Q: The target is a nucleotidyltransferase domain-containing protein from Cyanophyceae.

Target sequence: MTSSLPLVDLSSRLPQVRLLVLFGSRAKGTATEGSDWDLGVGLSDPDLDGWSLLALAVPLAEVLGIQSEQIDLVNLDRCSPLLGFAMATEGMPLYEEIPGLFHCFQVKAAKVYADTAKLRQAQEQYIARMLKQLKQ

Starting minibinder: MKINFELLFKYVDEVAEFYKKAIKEGNPKKAILIETKFVKRMFRLKREFEGTEYASVFDEMFKRFEKKIEEA

The predicted pose of the binder on its target:
Amino acid sequence: MTSSLPLVDLSSRLPQVRLLVLFGSRAKGTATEGSDWDLGVGLSDPDLDGWSLLALAVPLAEVLGIQSEQIDLVNLDRCSPLLGFAMATEGMPLYEEIPGLFHCFQVKAAKVYADTAKLRQAQEQYIARMLKQLKQ
Amino acid sequence: MKINFELLFKYVDEVAEFYKKAIKEGNPKKAILIETKFVKRMFRLKREFEGTEYASVFDEMFKRFEKKIEEA
């Protein structure tokens, strides 16, 4: 169930959005009618506050022909390394202001994920040690 | 940083309309799910803005939602 909405309307209607990435169950083909629309958003202002990001669901819902209450938005420039990598590997670009923006995101997300591998491994080891202590 | 309150209140009004539509269709479970998701999204944002000049945004949005769903 991929989007069939006209992308031209997005560029004129939502200039603050430079990249739109569908991810989660709808991108993987495992969604039901009640599933949320998980959308990663590349913004002209990457530091947009969370309330303003939430409000973007309104014009996005209108352009995409879906219900605003079903939309979950993620700022692509402020997501966790794990989530960013998941979107880069499993996501589907619905809109790119400029060709190649999704590719640039994929490269950046992969680099961030690789660069944080030691931290993530250390966190896993710490948790494992704590779990062993609780068994005592 | 400038929160677009006009658009934000429109978001709240739309969620309230989806809630009321579910009630009119005789599906209160759907209405409860809509409200629950809305509150969870707002509560997360409330925690991010505690101690800032925007700490009251959650209360304003929730109060608006409550008014919109009570009676129309």

A: All structures and binding outcomes here are computed, not measured.

Q: Is the p.Ile3Tyr mutant likely to gain or lose affinity for the target?

A: Likely to lose affinity. Ile3, in the binder's opening loop, rests against target Trp51. Tyrosine keeps that contact and reaches target Asp49, which binder Met1 lets go of, while binder Ile34 picks up target Glu69. These exchanges don't clearly explain the decline. The starting design remains the template for the next mutation.

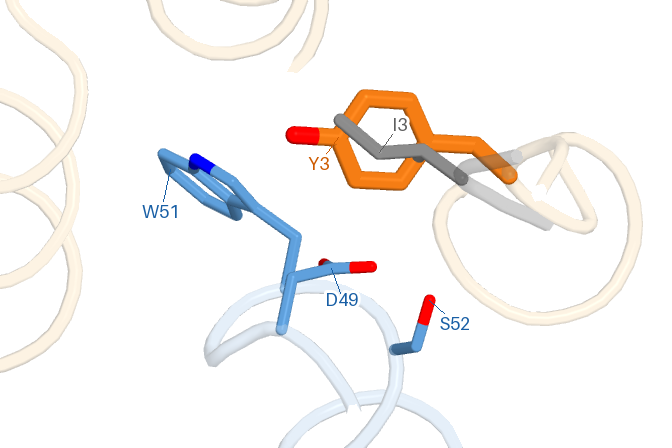
The p.Ile3Tyr site with target Asp49, Trp51 and Ser52, showing the old side chain in gray, the new in orange and target residues in blue. In every panel, a dashed line is a polar contact in that particular model; the text goes by what most predictions agree on, which may be fewer bonds.

Q: Does p.Arg41Glu with p.Leu45Ala cost us anything in binding?

A: Yes, a large loss is predicted. In the binder's second helix, Arg41 forms salt bridges with target Asp36 and Asp72 and hydrogen-bonds to the Glu69 backbone, while Leu45 lies against target Gly50, Trp51 and Leu54. The mutant cannot be placed reliably on the target. Glutamate plausibly repels the acidic patch and alanine removes hydrophobic bulk, but their shares can't be separated.

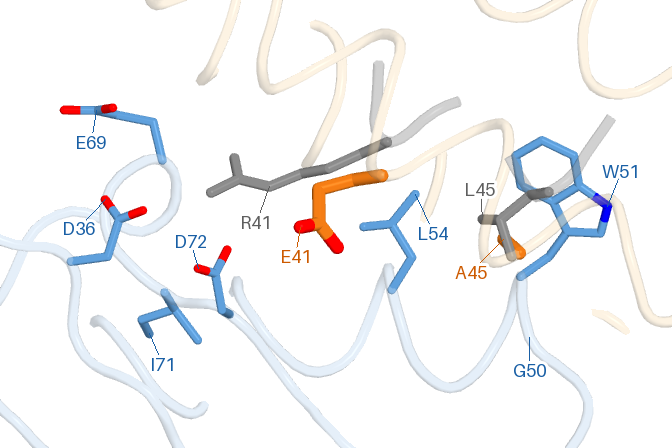
Mutations p.Arg41Glu and p.Leu45Ala, with target Asp36, Trp51, Leu54, Glu69 and Asp72.

Q: Is binding gained or reduced with p.Phe49Ser?

A: Gained, in the prediction. Binder Phe49, in the second helix, presses on target Asp49 and Trp51, whereas serine only grazes Trp51. Binder Met1 leaves target Asp49, but binder Tyr11 gains target Ser68, and binder Ile34 and Lys37 settle against target Glu69. Removing a bulky ring may let the whole binder seat better. This mutant becomes the template.

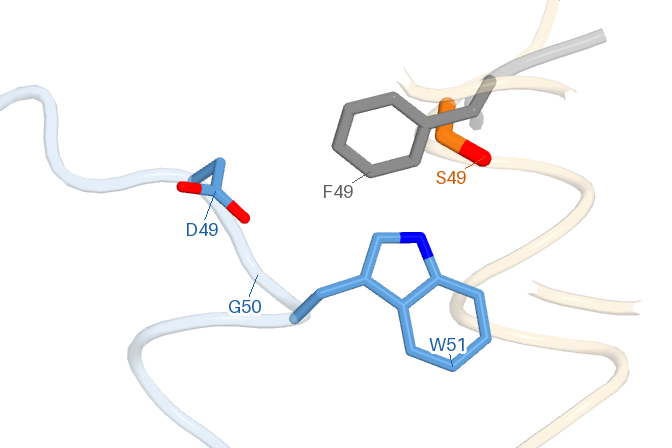
Mutation p.Phe49Ser beside target Asp49, Gly50 and Trp51.

Q: Consider p.Ile3Leu with p.Leu7Val. Does the pair raise, lower or preserve binding?

A: It lowers predicted binding. Leucine at binder position 3 still meets target Trp51. In the first helix, Leu7 spans target Ala55, Val58 and Pro59, but the shorter valine misses Pro59, and binder Glu14 stops packing against target Val58. Lost reach may matter, though neither mutation is tested alone.

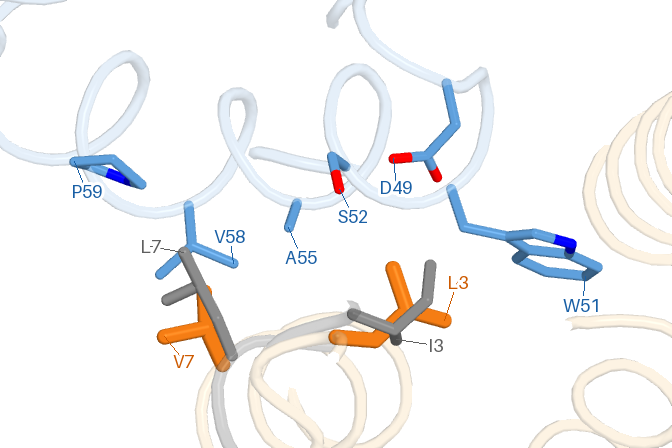
Mutations p.Ile3Leu and p.Leu7Val, with target Trp51, Ala55, Val58 and Pro59.

Q: If we introduced p.Lys37His and p.Met42Asn, should we expect the binder to improve?

A: No, expect a steep decline. Lys37, in the binder's second helix, makes salt bridges with target Asp36 and Glu69 and a hydrogen bond to the Glu69 backbone. Histidine, shorter and mostly neutral, hardly reaches either. Asparagine keeps Met42's contact with target Trp51 but sets a polar amide against the ring. Binder Tyr54 also loses target Asp49. Either mutation could contribute.

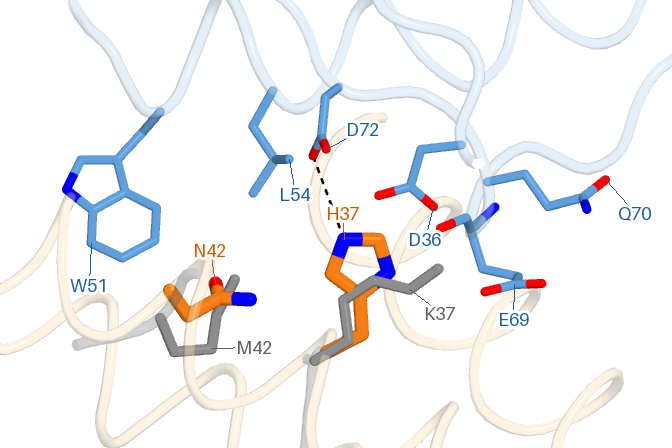
Mutations p.Lys37His and p.Met42Asn, with target Asp36, Trp51 and Glu69.

Q: Would p.Pro28Leu hurt how this binder sticks to the target?

A: No, likely no real effect. Neither proline nor leucine at this position in the binder's second helix keeps in contact with the target, which probably explains the tolerance. The template keeps proline.

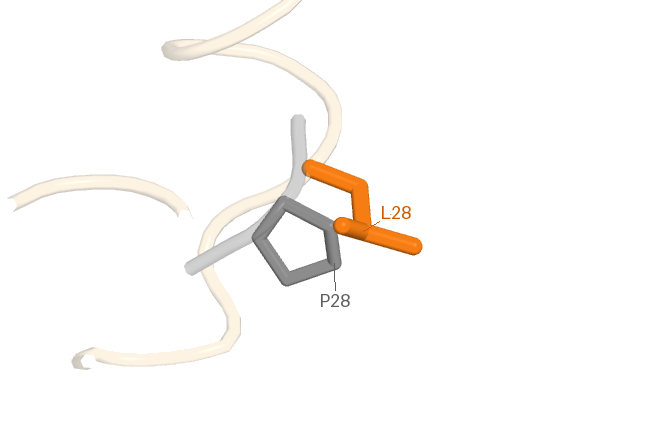
Mutation p.Pro28Leu, with no target residue near enough to draw.

Q: Assess whether p.Lys37Arg with p.Ser49Phe is likely to gain or lose affinity.

A: Likely to lose it. Arginine retains Lys37's salt bridges to target Asp36 and Glu69, but trades the packing and backbone hydrogen bond at Glu69 for a bond to the target's Gly34 backbone. Phenylalanine returns to target Asp49 and Trp51, and binder Tyr54 loses that aspartate. Undoing the earlier serine gain could be enough to explain this, so arginine's own effect is unclear.

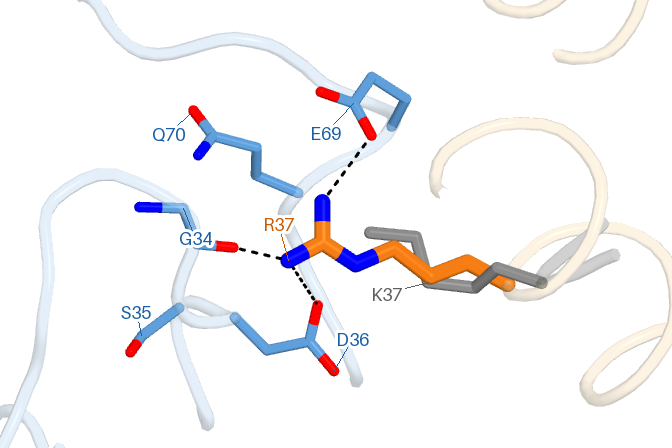
Mutation p.Lys37Arg with target Gly34, Asp36 and Glu69.

Q: Does p.Tyr11Ala cost us any binding?

A: Yes, binding is predicted to fall. From the binder's first helix, Tyr11 covers target Leu54, Ala57, Val58 and Ser68. Alanine merely brushes Leu54, Ala55 and Val58. Binder Phe38 gains target Leu54, but binder Phe18 loses target Gln67, and binder Ile34 and Lys37 each lose a contact with target Glu69. The ring seems to fill a largely hydrophobic patch and steady its neighbors.

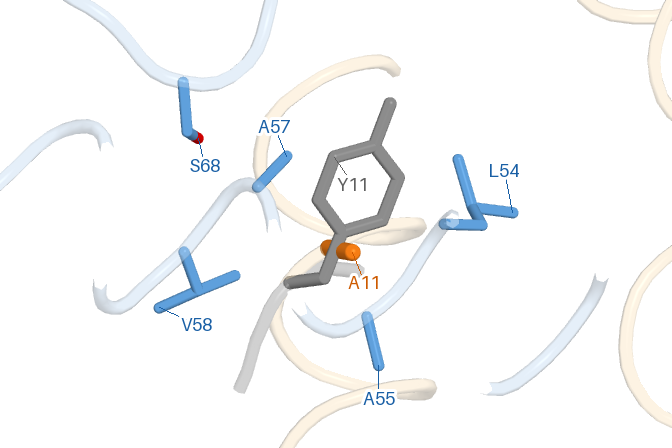
Mutation p.Tyr11Ala facing target Leu54, Ala55, Ala57, Val58 and Ser68.

Q: Is binding gained or reduced with p.Leu7Ile and p.Tyr11Leu together?

A: Greatly reduced, according to the prediction. In the template, these residues sit one helical turn apart and share the target surface around Val58. The mutant has no dependable bound arrangement, so its contacts can't be read. Both replacements are hydrophobic, which suggests that shape matters too, although the loss can't be assigned to either one.

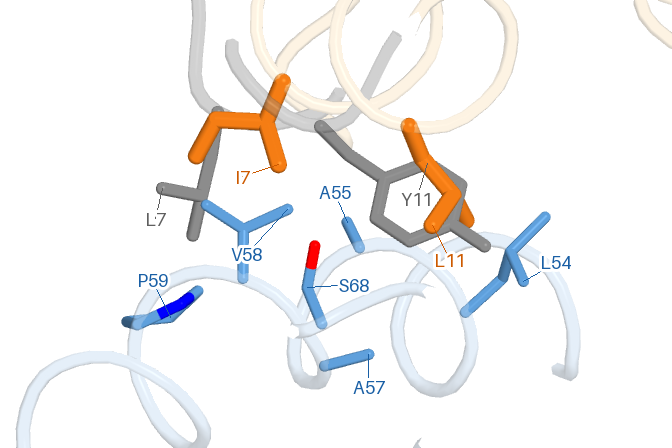
Mutations p.Leu7Ile and p.Tyr11Leu, with target Leu54, Ala55, Val58, Pro59 and Ser68.

Q: Consider p.Lys46Trp. Does it raise, lower or preserve binding?

A: It is predicted to lower it. Lys46, in the binder's second helix, only skims target Trp51, and the much larger tryptophan gets no better hold. Binder Met42 gains target Leu54. The contacts leave this decline unexplained.

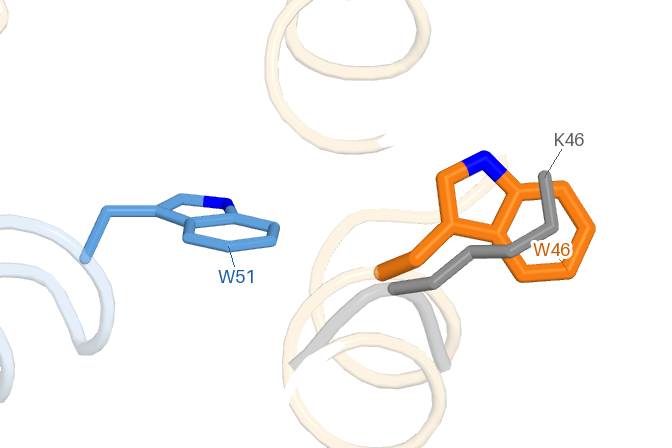
Mutation p.Lys46Trp near target Trp51.

Q: With p.Met42Leu and p.Val57Gln, should we expect an improvement?

A: No, expect a decline. Binder Met42 and Val57 touch target Trp51 from the second and third helices, and so do their replacements. However, binder Phe58 loses Trp51 and binder Tyr54 loses target Asp49. A branched leucine, a polar glutamine or both may disturb the pocket around the tryptophan.

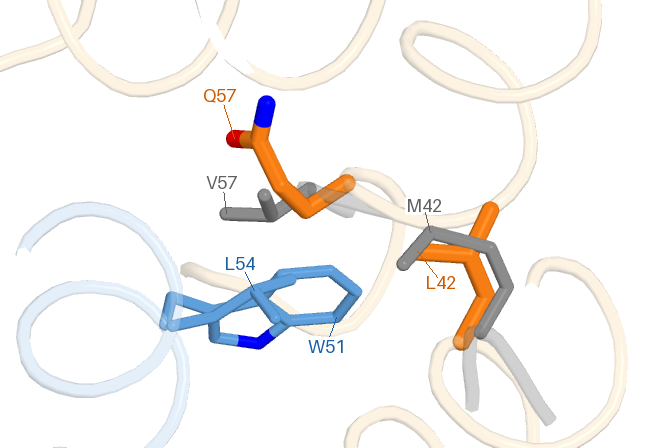
Mutations p.Met42Leu and p.Val57Gln, with target Trp51 and Leu54.

Q: Would p.Arg44Lys hurt binding?

A: No, it should make little difference. Arg44, in the binder's second helix, has only a glancing contact with target Asp72, and lysine has no lasting one. The charge is preserved and little seems to be given up. The template is unchanged.

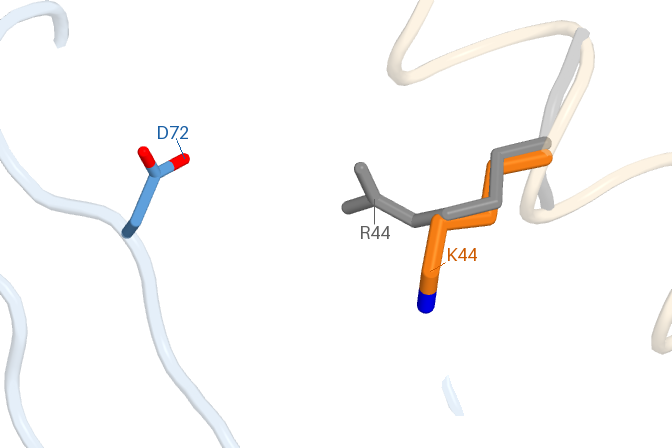
Mutation p.Arg44Lys near target Asp72.

Q: Is the p.Arg41Met mutant likely to gain or lose affinity?

A: Likely to lose affinity. The template's Arg41 pairs with target Asp36 and Asp72 and hydrogen-bonds to the backbone of target Glu69 and Ile71. Methionine can do neither and leans on target Leu54 instead. Binder Lys37 picks up the Asp72 salt bridge but stops packing on target Glu69, while binder Leu7 and Glu14 lose target Pro59 and Val58, respectively. As the glutamate mutant also hinted, this site appears to want a positive hydrogen-bond donor.

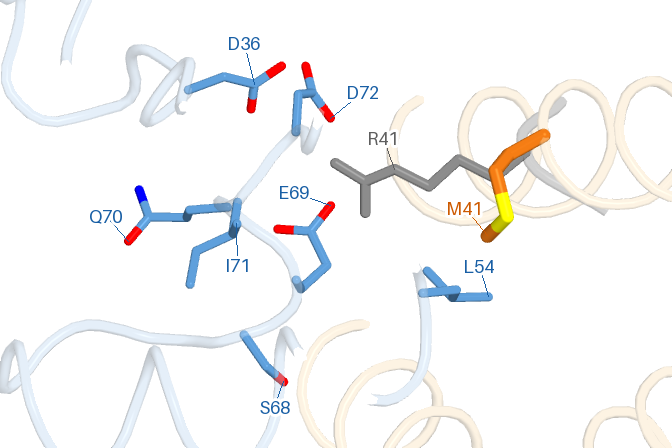
Mutation p.Arg41Met with target Asp36, Leu54, Glu69, Ile71 and Asp72.

Q: Do p.Asn4Asp and p.Phe58His together cost us any binding?

A: No, they gain predicted binding. Position 4, in the binder's opening loop, has no stable target contact with either residue. In the third helix, histidine lies against target Trp51 just as phenylalanine does, offering a smaller, more polar ring. The contacts don't show why the pair helps or which mutation is responsible. Both join p.Phe49Ser in the template.

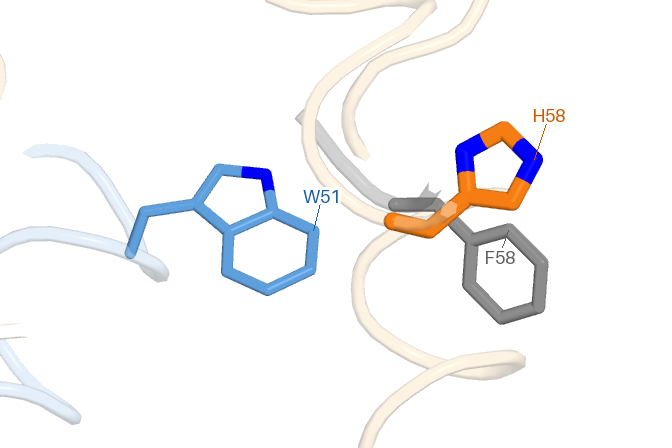
Mutation p.Phe58His against target Trp51.

Q: Is binding gained or reduced with p.Leu45His?

A: Reduced, in the model. Histidine keeps Leu45's contacts with target Gly50, Trp51 and Leu54 and adds a hydrogen bond to the Gly50 backbone. Binder Arg44 also gains a salt bridge to target Asp72, but binder Ser49 loses the hydrogen bond it makes to Trp51 in the current template. The new polar contacts apparently don't repay putting a polar ring in a hydrophobic site.

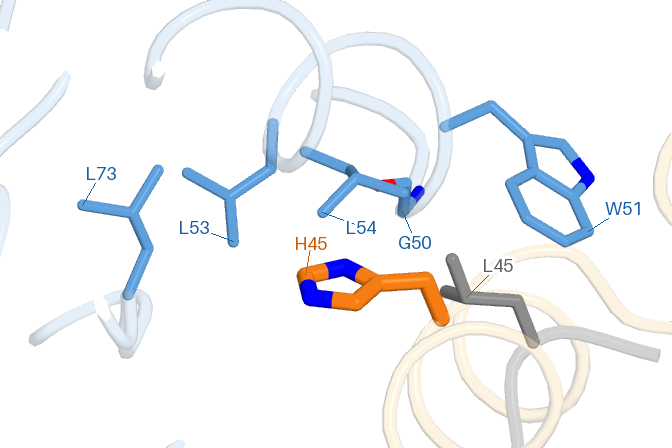
Mutation p.Leu45His with target Gly50, Trp51 and Leu54.

Q: Consider p.Leu7Tyr. Does it raise, lower or preserve binding?

A: It sharply lowers predicted binding. Tyrosine still touches target Ala55, Val58 and Pro59, and binder Lys10 gains a salt bridge to target Glu62. Yet binder Tyr11, Glu14 and Ile34 lose their packing on target Ala57, Val58 and Glu69, respectively. The larger ring may prop the first helix out of place. Together with the valine and isoleucine mutants, this suggests a site fitted to leucine's shape.

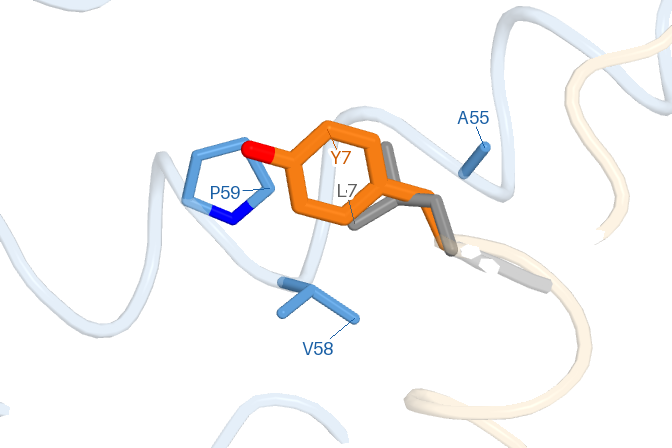
Mutation p.Leu7Tyr facing target Ala55, Val58 and Pro59.

Q: If we introduced p.Met1Ser and p.Val57Ile, should we expect the binder to improve?

A: No, expect no meaningful change. The binder's first residue has no persistent target contact as methionine or serine. Isoleucine keeps Val57's hydrophobic contact with target Trp51, and binder Ile3 gains target Asp49. The pocket seems to accept this conservative swap, but neither mutation is carried forward.

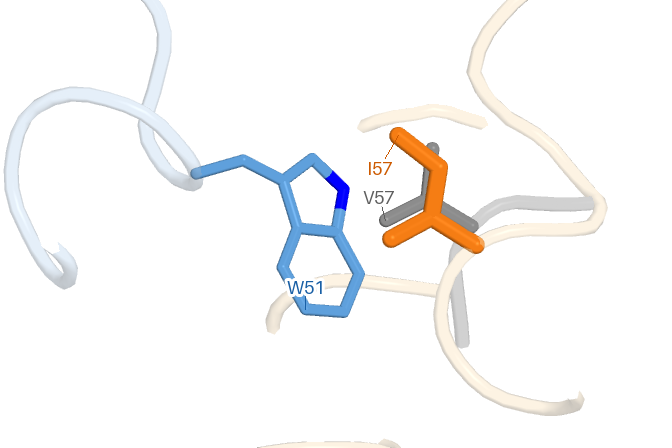
Mutation p.Val57Ile beside target Trp51.

Q: Which design comes out best overall?

A: The template carrying p.Asn4Asp, p.Phe49Ser and p.Phe58His. It is predicted to bind far better than the starting design, with a confidently modelled interface.

Final sequence: MKIDFELLFKYVDEVAEFYKKAIKEGNPKKAILIETKFVKRMFRLKRESEGTEYASVHDEMFKRFEKKIEEA

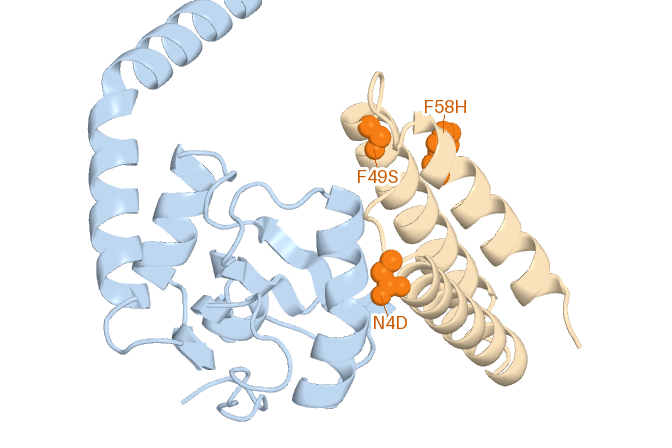
The whole final complex, with the target in pale blue, the binder in pale orange and side chains that differ from the start as orange spheres.

Q: What does this target want from a binder?

A: The predictions favor a mostly hydrophobic pocket around target Trp51, built from binder Ile3, Leu8, Met42, Leu45, Tyr54, Val57, His58 and Met61. Leucine suits position 45, valine or isoleucine suits 57, and a small serine at 49 can hydrogen-bond to the tryptophan. His58 is supported only together with Asp4.

Along the target surface from Leu54 to Pro59, they favor leucine at binder position 7 and tyrosine at 11. Opposite target Asp36, Glu69 and Asp72, they favor long, positive side chains. In the final model, binder Lys37 supplies the salt bridges, while Arg41 hydrogen-bonds to the backbone of target Glu69 and Ile71.

The predictions argue against large rings at binder positions 3, 7, 46 and 49, shrinking Tyr11, putting histidine at 45, or removing the positive charge at 41 and probably 37. Extra contacts alone are a poor guide, since several mutants add them and still lose predicted affinity.